# Mutating a minibinder against an Ignicoccus AsnC family regulator

The target was an AsnC family transcriptional regulator from Ignicoccus.

Target sequence: MPVEALVFMTVEPAAVTEIPEKLKKIEGVKEIYEVTGTYDFVIKMEGENYTELARVLREKVLKLPGVKRTTTSFIVAKHL

Starting binder sequence: SRARLYQIARELRREYARILRNEYGVSEEEIRDALLILMDEFSQYVNEIMEREDELSEEEMERLAREFLQTHFQNFVRFVRARQQ

The predicted pose of the binder on its target:
């Protein structure tokens, strides 16, 4: 079952300019938004199944230098 | 303390695994992955809690930790339930 998630991310100030280019290289990262407010980025991820998405998130996204915090929300439904 | 917050997480992780397995029939692989994500993101949150330790009592820090873990666990349960429909 395909799985989609939104990752809400904050980063160290020194990493803000570099993080988008590093994220672009990660398979399963489909959209990257730099946003205002509590978070610095919102990232949409897709995977073939939960296990695949979880591994990319943990092994690639969360291990990027400068990532301070993430909150990952799995998409249960799209209403548009 | 940081040690106490992780003790809470270990206790709740054990209960959450039991619930996912026994009540929702989630596979061991998905239980493991879900709880590893939870612990990774909890670890980040603990750093934020500890930045405020001069402002917070131990009881307040424990409440924040339990709330985080419970909220994120319930979010995963909602995801599991949605897939089982």
């Amino acid at each position: 079952m395909p799985v989609e998630a939104l990752v809400f991310m904050t980063v160290e100030p020194a990493a803000v300019t570099e993080i988008p280019e590093k994220l672009k290289k990660i398979e399963g990262v489909k959209e990257i938004y730099e946003v205002t407010g509590t978070y610095d980025f919102v990232i949409k991820m897709e995977g073939e199944n939960y296990t695949e998405l979880a591994r990319v998130l943990r092994e690639k996204v969360l291990k990027l230098p400068g990532v301070k915090r993430t909150t990952t929300s799995f998409i249960v439904a799209k209403h548009l | 303390s940081r040690a106490r917050l992780y003790q809470i997480a270990r206790e709740l992780r054990r209960e959450y695994a039991r619930i996912l397995r026994n009540e929702y029939g989630v596979s061991e692989e998905e239980i493991r992955d879900a709880l590893l994500i939870l612990m990774d993101e909890f670890s980040q949150y603990v750093n934020e809690i500890m930045e405020r330790e001069d402002e917070l009592s131990e009881e307040e820090m424990e409440r924040l930790a339990r709330e985080f873990l419970q909220t994120h666990f319930q979010n995963f349960v909602r995801f599991v339930r949605a897939r089982q429909q």

Every structure and every effect on binding described here was computed, not measured in an experiment.

## 1. Positions 36, 48 and 83

The first variant changed the binder's leucine 36 to glutamate, glutamate 48 to histidine and arginine 83 to serine. Leu36 had rested against the target's Arg58, Glu48 had formed a salt bridge with its Arg69, and Arg83 had grazed its Tyr50.

The variant ranked worse than the starting design. Glu36 gained a salt bridge to Arg58, but His48 lost the one to Arg69, and Ser83 made no steady contact. The new ion pair may not have repaid the lost one.

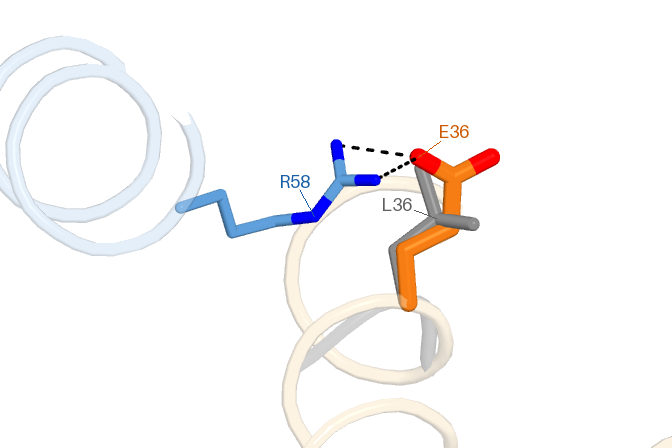
Leucine 36 to glutamate beside Arg58, with the old side chain in gray, the new one in orange and target residues in blue. The close-ups each come from a single predicted structure, whose polar contacts are dashed; a bond that most other predictions lack is treated as absent in the text.

## 2. Position 29

Glutamate 29, which lay against the target's Thr51 from the binder's second helix, was mutated to lysine.

The modelled interaction was essentially unchanged. Lys29 touched the same threonine, suggesting that charge mattered little here.

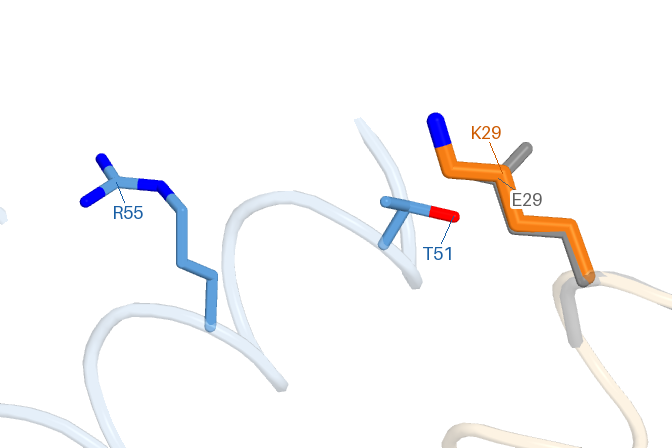
Glutamate 29 to lysine, with the target's Thr51 and Arg55.

## 3. Position 83

This variant changed arginine 83 to phenylalanine in the binder's third helix, where the arginine had only brushed the target's Tyr50.

The calculation disfavored it. Phe83 settled against Met1 at the start of the target chain, a contact that did not explain the decline.

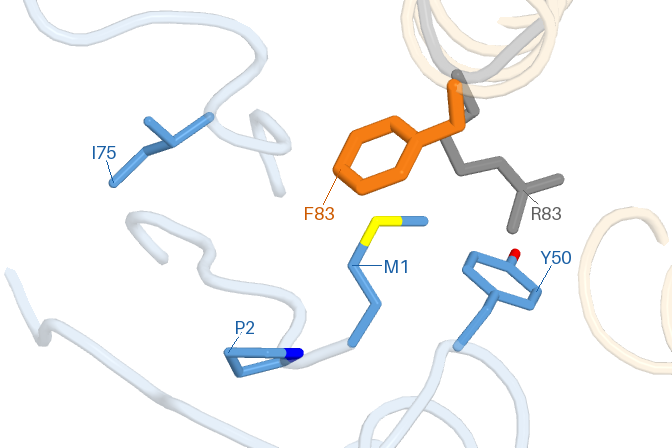
Arginine 83 to phenylalanine, with the target's Met1, Pro2, Tyr50 and Ile75.

## 4. Positions 30, 37 and 45

The mutations were glutamate 30 to aspartate, isoleucine 37 to asparagine and tyrosine 45 to valine. Glu30 had touched the target's Tyr50, Ile37 had nestled among its Ala54, Leu57 and Arg58, and Tyr45 had lain against its Arg69.

Together they were expected to reduce affinity. Asp30 added a hydrogen bond to the target's Thr51, but Asn37 kept only Arg58 and Val45 hardly reached Arg69. Putting a polar amide on a largely nonpolar patch was a plausible cost, though it was not tested alone.

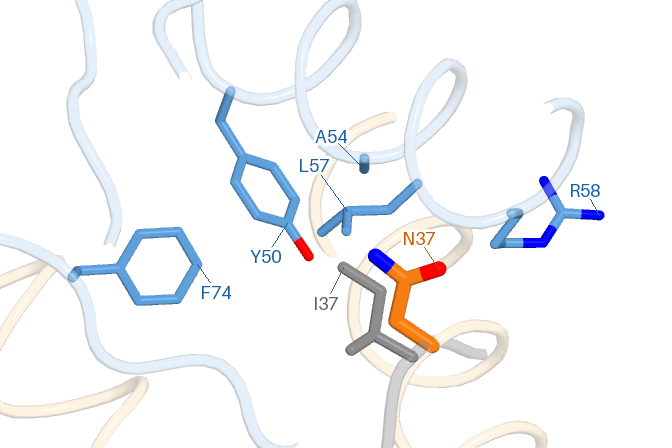
Isoleucine 37 to asparagine, with the target's Tyr50, Ala54, Leu57, Arg58 and Phe74.

## 5. Positions 36, 44 and 82

This variant combined leucine 36 to aspartate, glutamine 44 to serine and alanine 82 to tryptophan. On the target, Leu36 had contacted Arg58 and Ala82 had contacted Val76, while Gln44 had lain along Lys68 and Arg69 and hydrogen-bonded to Thr70.

It scored below the starting design. Asp36 formed a salt bridge with Arg58, and Trp82 reached the target's Met1 and bonded to the Val76 backbone. Ser44 bonded to the Lys68 backbone but lost Thr70. Poorer coverage of this target strand may have outweighed the gains.

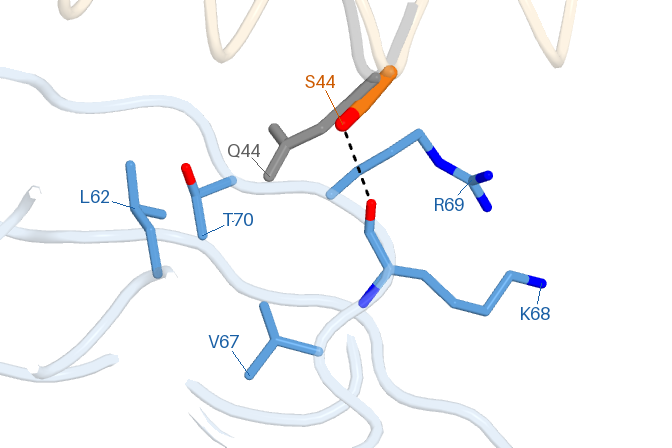
Glutamine 44 to serine, with the target's Leu62 and Val67 through Thr70.

## 6. Positions 30, 33 and 82

The mutations were glutamate 30 to glutamine, aspartate 33 to tryptophan and alanine 82 to lysine. Glu30 had touched the target's Tyr50 and Ala82 its Val76. Asp33 had sat against the target's Tyr50 and Ala54 and hydrogen-bonded to its Thr51.

The modelled interaction became much weaker. Gln30 and Lys82 kept their partners. Trp33 spread along the target helix from Thr51 to Glu59 without the hydrogen bond, and the binder's Ile37 lost contact with the target's Arg58. The bulky ring may have disturbed the fit between the helices.

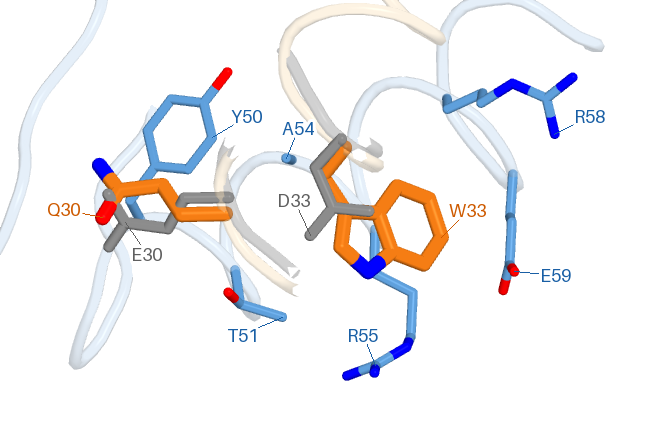
Aspartate 33 to tryptophan and glutamate 30 to glutamine, with target residues including Tyr50, Thr51, Ala54 and Arg58.

## 7. Positions 29 and 34

This variant changed glutamate 29 to aspartate and alanine 34 to asparagine. Glu29 had rested on the target's Thr51, and Ala34 on its Tyr50.

The pair was expected to enhance affinity, and the variant became the best design so far. Asp29 drew back to a faint contact with Thr51, while Asn34 stayed against Tyr50 and added a hydrogen bond to it. An amide suits a tyrosine, whose hydroxyl can donate or accept such bonds, but neither mutation was tested separately.

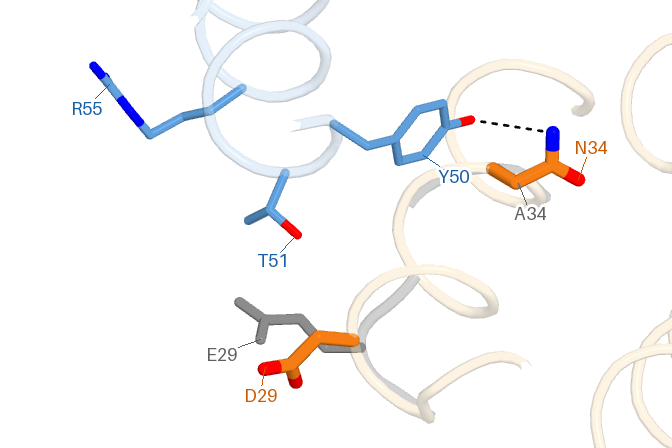
Alanine 34 to asparagine and glutamate 29 to aspartate, with the target's Tyr50, Thr51 and Arg55.

## 8. Position 29

The next mutation was aspartate 29 to asparagine, at a residue that only skimmed the target's Thr51.

The variant scored level with the best design so far, and Asp29 was retained. Asn29 made the same marginal contact, again suggesting indifference to charge.

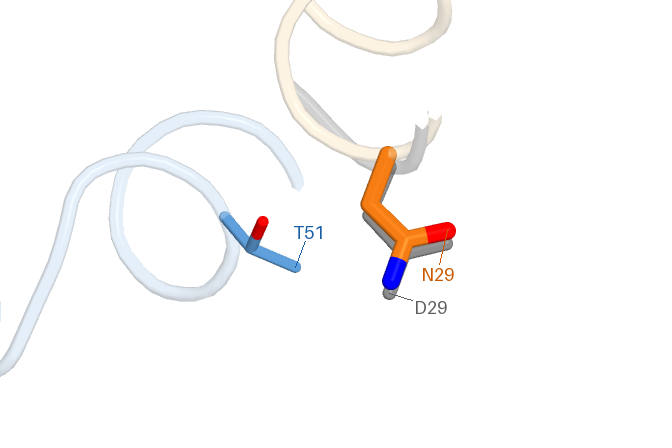
Aspartate 29 to asparagine beside the target's Thr51.

## 9. Positions 30 and 44

Here glutamate 30 to aspartate accompanied glutamine 44 to glutamate. Glu30 had touched the target's Tyr50. Gln44 had run along the target's Lys68 and Arg69 and hydrogen-bonded to its Thr70 backbone.

The calculation strongly disfavored the pair. Asp30 kept Tyr50, while Glu44 lost the backbone bond and formed no salt bridge with either basic neighbor. Unlike an amide, a carboxylate cannot donate a hydrogen bond and is costly to shield from water, which may have contributed.

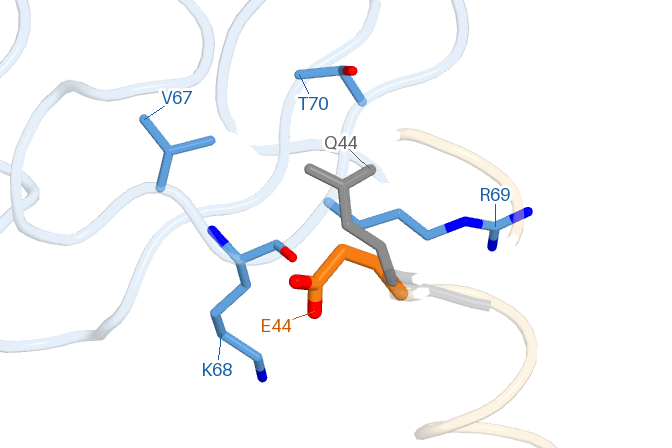
Glutamine 44 to glutamate, with the target's Val67, Lys68, Arg69 and Thr70.

## 10. Positions 41 and 45

The mutations were glutamate 41 to isoleucine and tyrosine 45 to serine. Glu41 had lain across the target's Thr70 and Thr71, hydrogen-bonding to Thr70 and to both the side chain and backbone of its Thr72. Tyr45 had leaned on the target's Arg69.

This variant ranked far worse than the best design so far. Ile41 touched only the target's Leu62, and Ser45 had no lasting partner. Both substitutions gave up contacts with the same target strand, and the lost hydrogen bonds probably mattered.

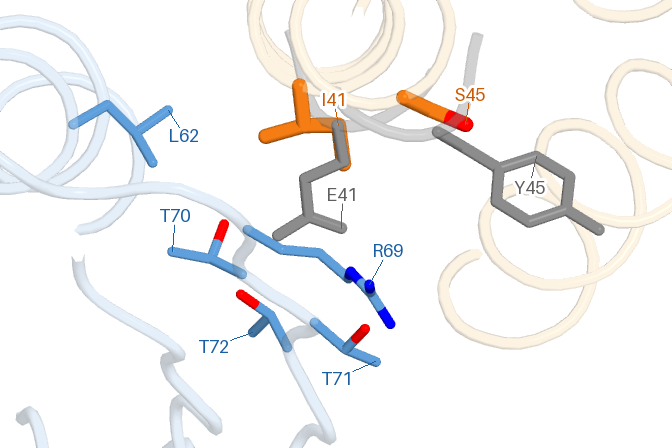
Glutamate 41 to isoleucine and tyrosine 45 to serine, with the target's Leu62 and Arg69 through Thr72.

## 11. Position 36

This variant changed leucine 36 to glutamine, replacing the side chain that lay against the target's Arg58.

Predicted affinity stayed about the same, so Leu36 remained. Gln36 kept the contact and added a hydrogen bond to Arg58, perhaps merely replacing one that the arginine could make with water.

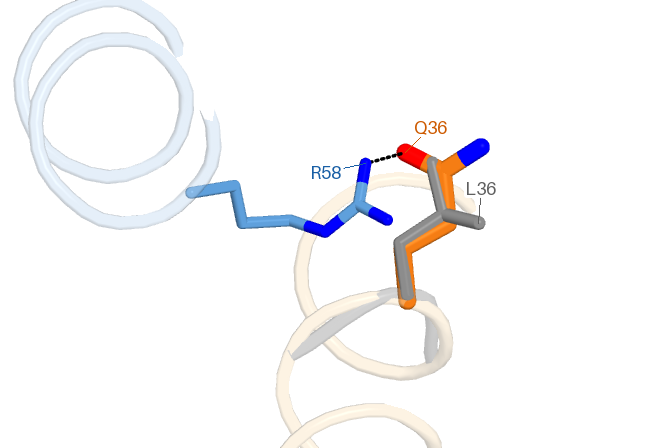
Leucine 36 to glutamine beside the target's Arg58.

## 12. Positions 79 and 82

In the binder's third helix, the mutations were phenylalanine 79 to valine and alanine 82 to leucine. Phe79 had fitted among the target's Val3, Tyr50, Phe74 and Val76, and Ala82 had also touched Val76.

The result scored far below the best design so far. Leu82 still met Val76, but Val79 only grazed Phe74 and Val76. Valine was probably too short to fill the hydrophobic site that the ring had occupied.

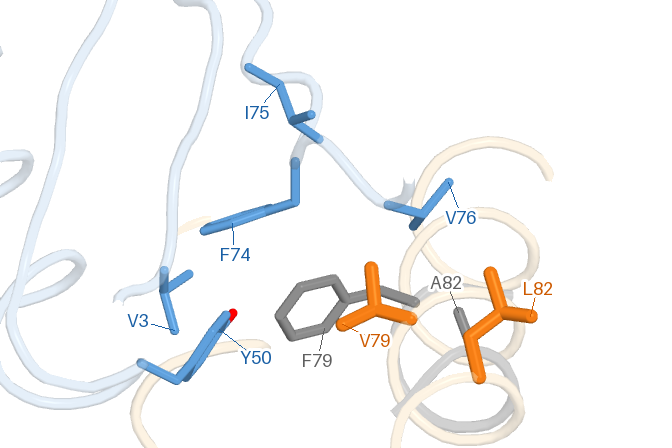
Phenylalanine 79 to valine and alanine 82 to leucine, with the target's Val3, Tyr50, Phe74, Ile75 and Val76.

## 13. Positions 34, 36 and 41

This variant combined asparagine 34 to tyrosine, leucine 36 to phenylalanine and glutamate 41 to glutamine. Asn34 had hydrogen-bonded to the target's Tyr50, Leu36 had touched its Arg58, and Glu41 had bonded to its Thr70 and Thr72.

The combination was expected to reduce affinity sharply. The binder could not be placed reliably on the target, so there were no new contacts to interpret. Either added ring, or the loss of the carboxylate, could have been responsible.

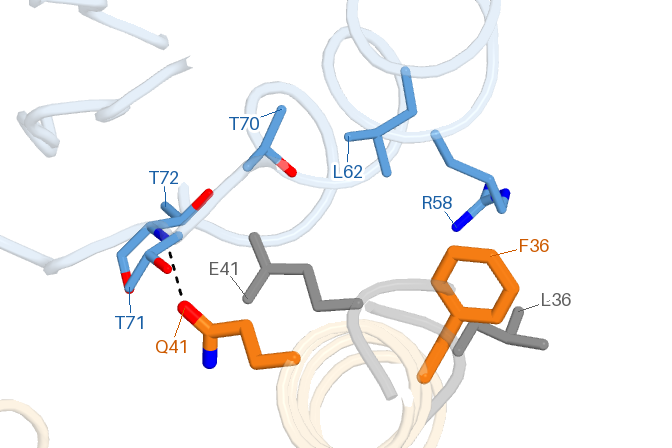
Glutamate 41 to glutamine and leucine 36 to phenylalanine, with the target's Arg58, Leu62 and Thr70 through Thr72.

## 14. Position 44

The single mutation was glutamine 44 to phenylalanine. Gln44 had contacted the target's Lys68 and Arg69 and hydrogen-bonded to its Thr70 backbone.

The modelled interaction grew stronger, making this the best design so far. Phe44 gave up the hydrogen bond, stayed against Lys68 and Arg69, and reached the target's Val67. Lysine and arginine have long nonpolar stems, and covering this surface with a ring was apparently worth more than the bond. The earlier serine and glutamate had offered no comparable cover.

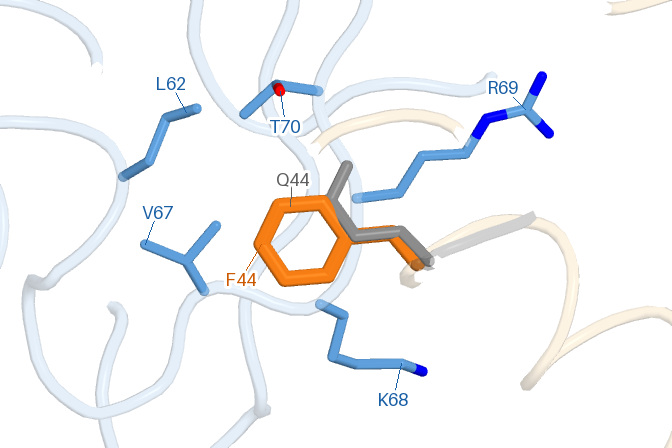
Glutamine 44 to phenylalanine, with the target's Leu62 and Val67 through Thr70.

## 15. Position 41

This variant changed glutamate 41 to lysine, at the residue that hydrogen-bonded to the target's Thr70 and Thr72.

It ranked far worse than the best design so far, and no dependable binding arrangement emerged. Because the mutation stood alone, it showed directly how much the prediction depended on this position. Lysine cannot accept hydrogen bonds, so it presumably could not stand in for the carboxylate.

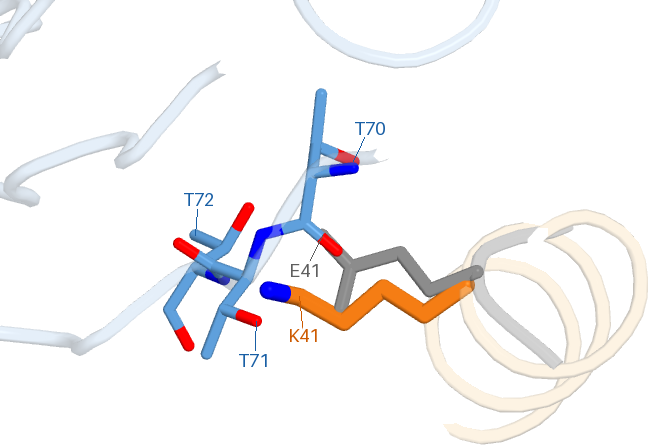
Glutamate 41 to lysine, laid onto the earlier design's pose, with the target's Thr70, Thr71 and Thr72.

## 16. Positions 30 and 41

The mutations were glutamate 30 to arginine and glutamate 41 to tyrosine. Glu30 had rested on the target's Tyr50, and Glu41 had bonded to its Thr70 and Thr72.

The calculation heavily disfavored this variant. Arg30 still touched Tyr50. Tyr41 covered the target's Leu62 and Thr70 through Thr72, but hydrogen-bonded only to the Thr72 side chain. The binder's Ile37 also lost the target's Leu57, and Phe44 lost Arg69. The ring may have unsettled its neighbors while only partly replacing the glutamate's bonds.

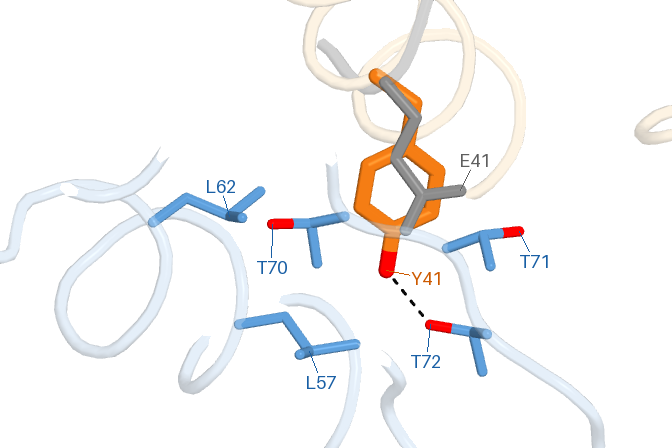
Glutamate 41 to tyrosine, with the target's Leu57, Leu62 and Thr70 through Thr72.

## 17. Positions 29, 36 and 52

This variant combined aspartate 29 to glutamate, leucine 36 to glycine and arginine 52 to asparagine. Asp29 had skimmed the target's Thr51, Leu36 had lain against its Arg58, and Arg52 had made no consistent target contact.

It scored above the best design so far and replaced it. Glu29 regained fuller contact with Thr51, the Gly36 backbone hydrogen-bonded to Arg58, and Asn52 stayed clear of the target. Removing the leucine side chain may have let Arg58 approach the binder's helix, but no variant separated the three effects.

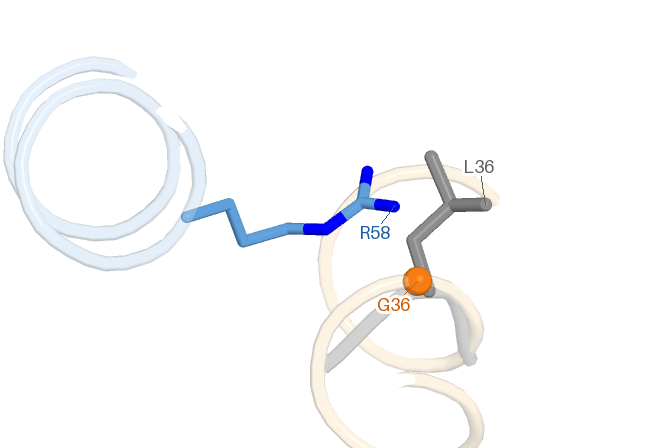
Leucine 36 to glycine beside the target's Arg58.

## The best design overall

Variant 17 was the best design. It ranked far better than the start and had a confidently predicted interface. It carried Asn34, Gly36, Phe44 and Asn52, with position 29 back at its original glutamate.

Final binder sequence: SRARLYQIARELRREYARILRNEYGVSEEEIRDNLGILMDEFSFYVNEIMENEDELSEEEMERLAREFLQTHFQNFVRFVRARQQ

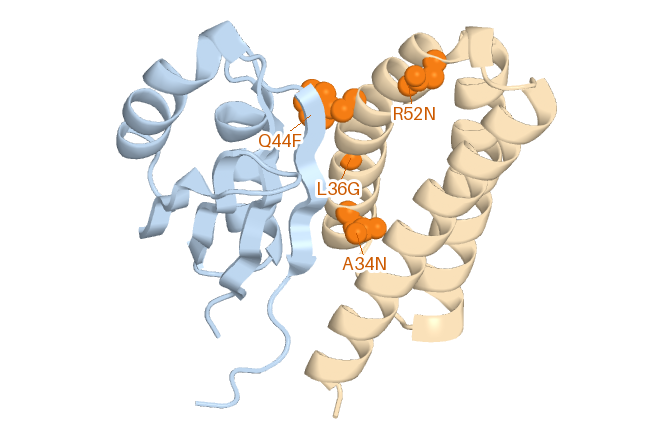
The final complex, with the target in pale blue, the binder in pale orange and side chains that differ from the start as orange spheres.

## What the predictions favored

Along the target's strand, the predictions favored a carboxylate at binder position 41 to accept hydrogen bonds from Thr70 and Thr72. Every variant that replaced it fared far worse, although only lysine was tested alone. At binder position 44 they favored an aromatic ring against the target's Leu62, Val67, Lys68 and Arg69. The binder's Tyr45 and Glu48 also engaged that arginine.

Along the target's helix, the favored design used a compact Asp33 to bond to Thr51, a polar Asn34 to bond to Tyr50, a hydrophobic Ile37 against Ala54 and Leu57, and an acidic Asp40 to pair with Arg58. From the binder's third helix, the large ring of Phe79 filled the site formed by the target's Val3, Tyr50, Phe74 and Val76. Support for these choices came from contacts and combined mutations, so it was less direct. Binder position 29 tolerated different charges, and position 36 accepted leucine, glutamine or, alongside other mutations, glycine.

The clearest substitutions to avoid were lysine at binder position 41 and phenylalanine at 83. Combined mutations also argued against bulk at 33, a polar residue at 37, serine or glutamate at 44, and smaller side chains at 45 or 79. Overall, the predictions favored preserving the Glu41 hydrogen bonds and covering the target's nonpolar patches with side chains large enough to reach them.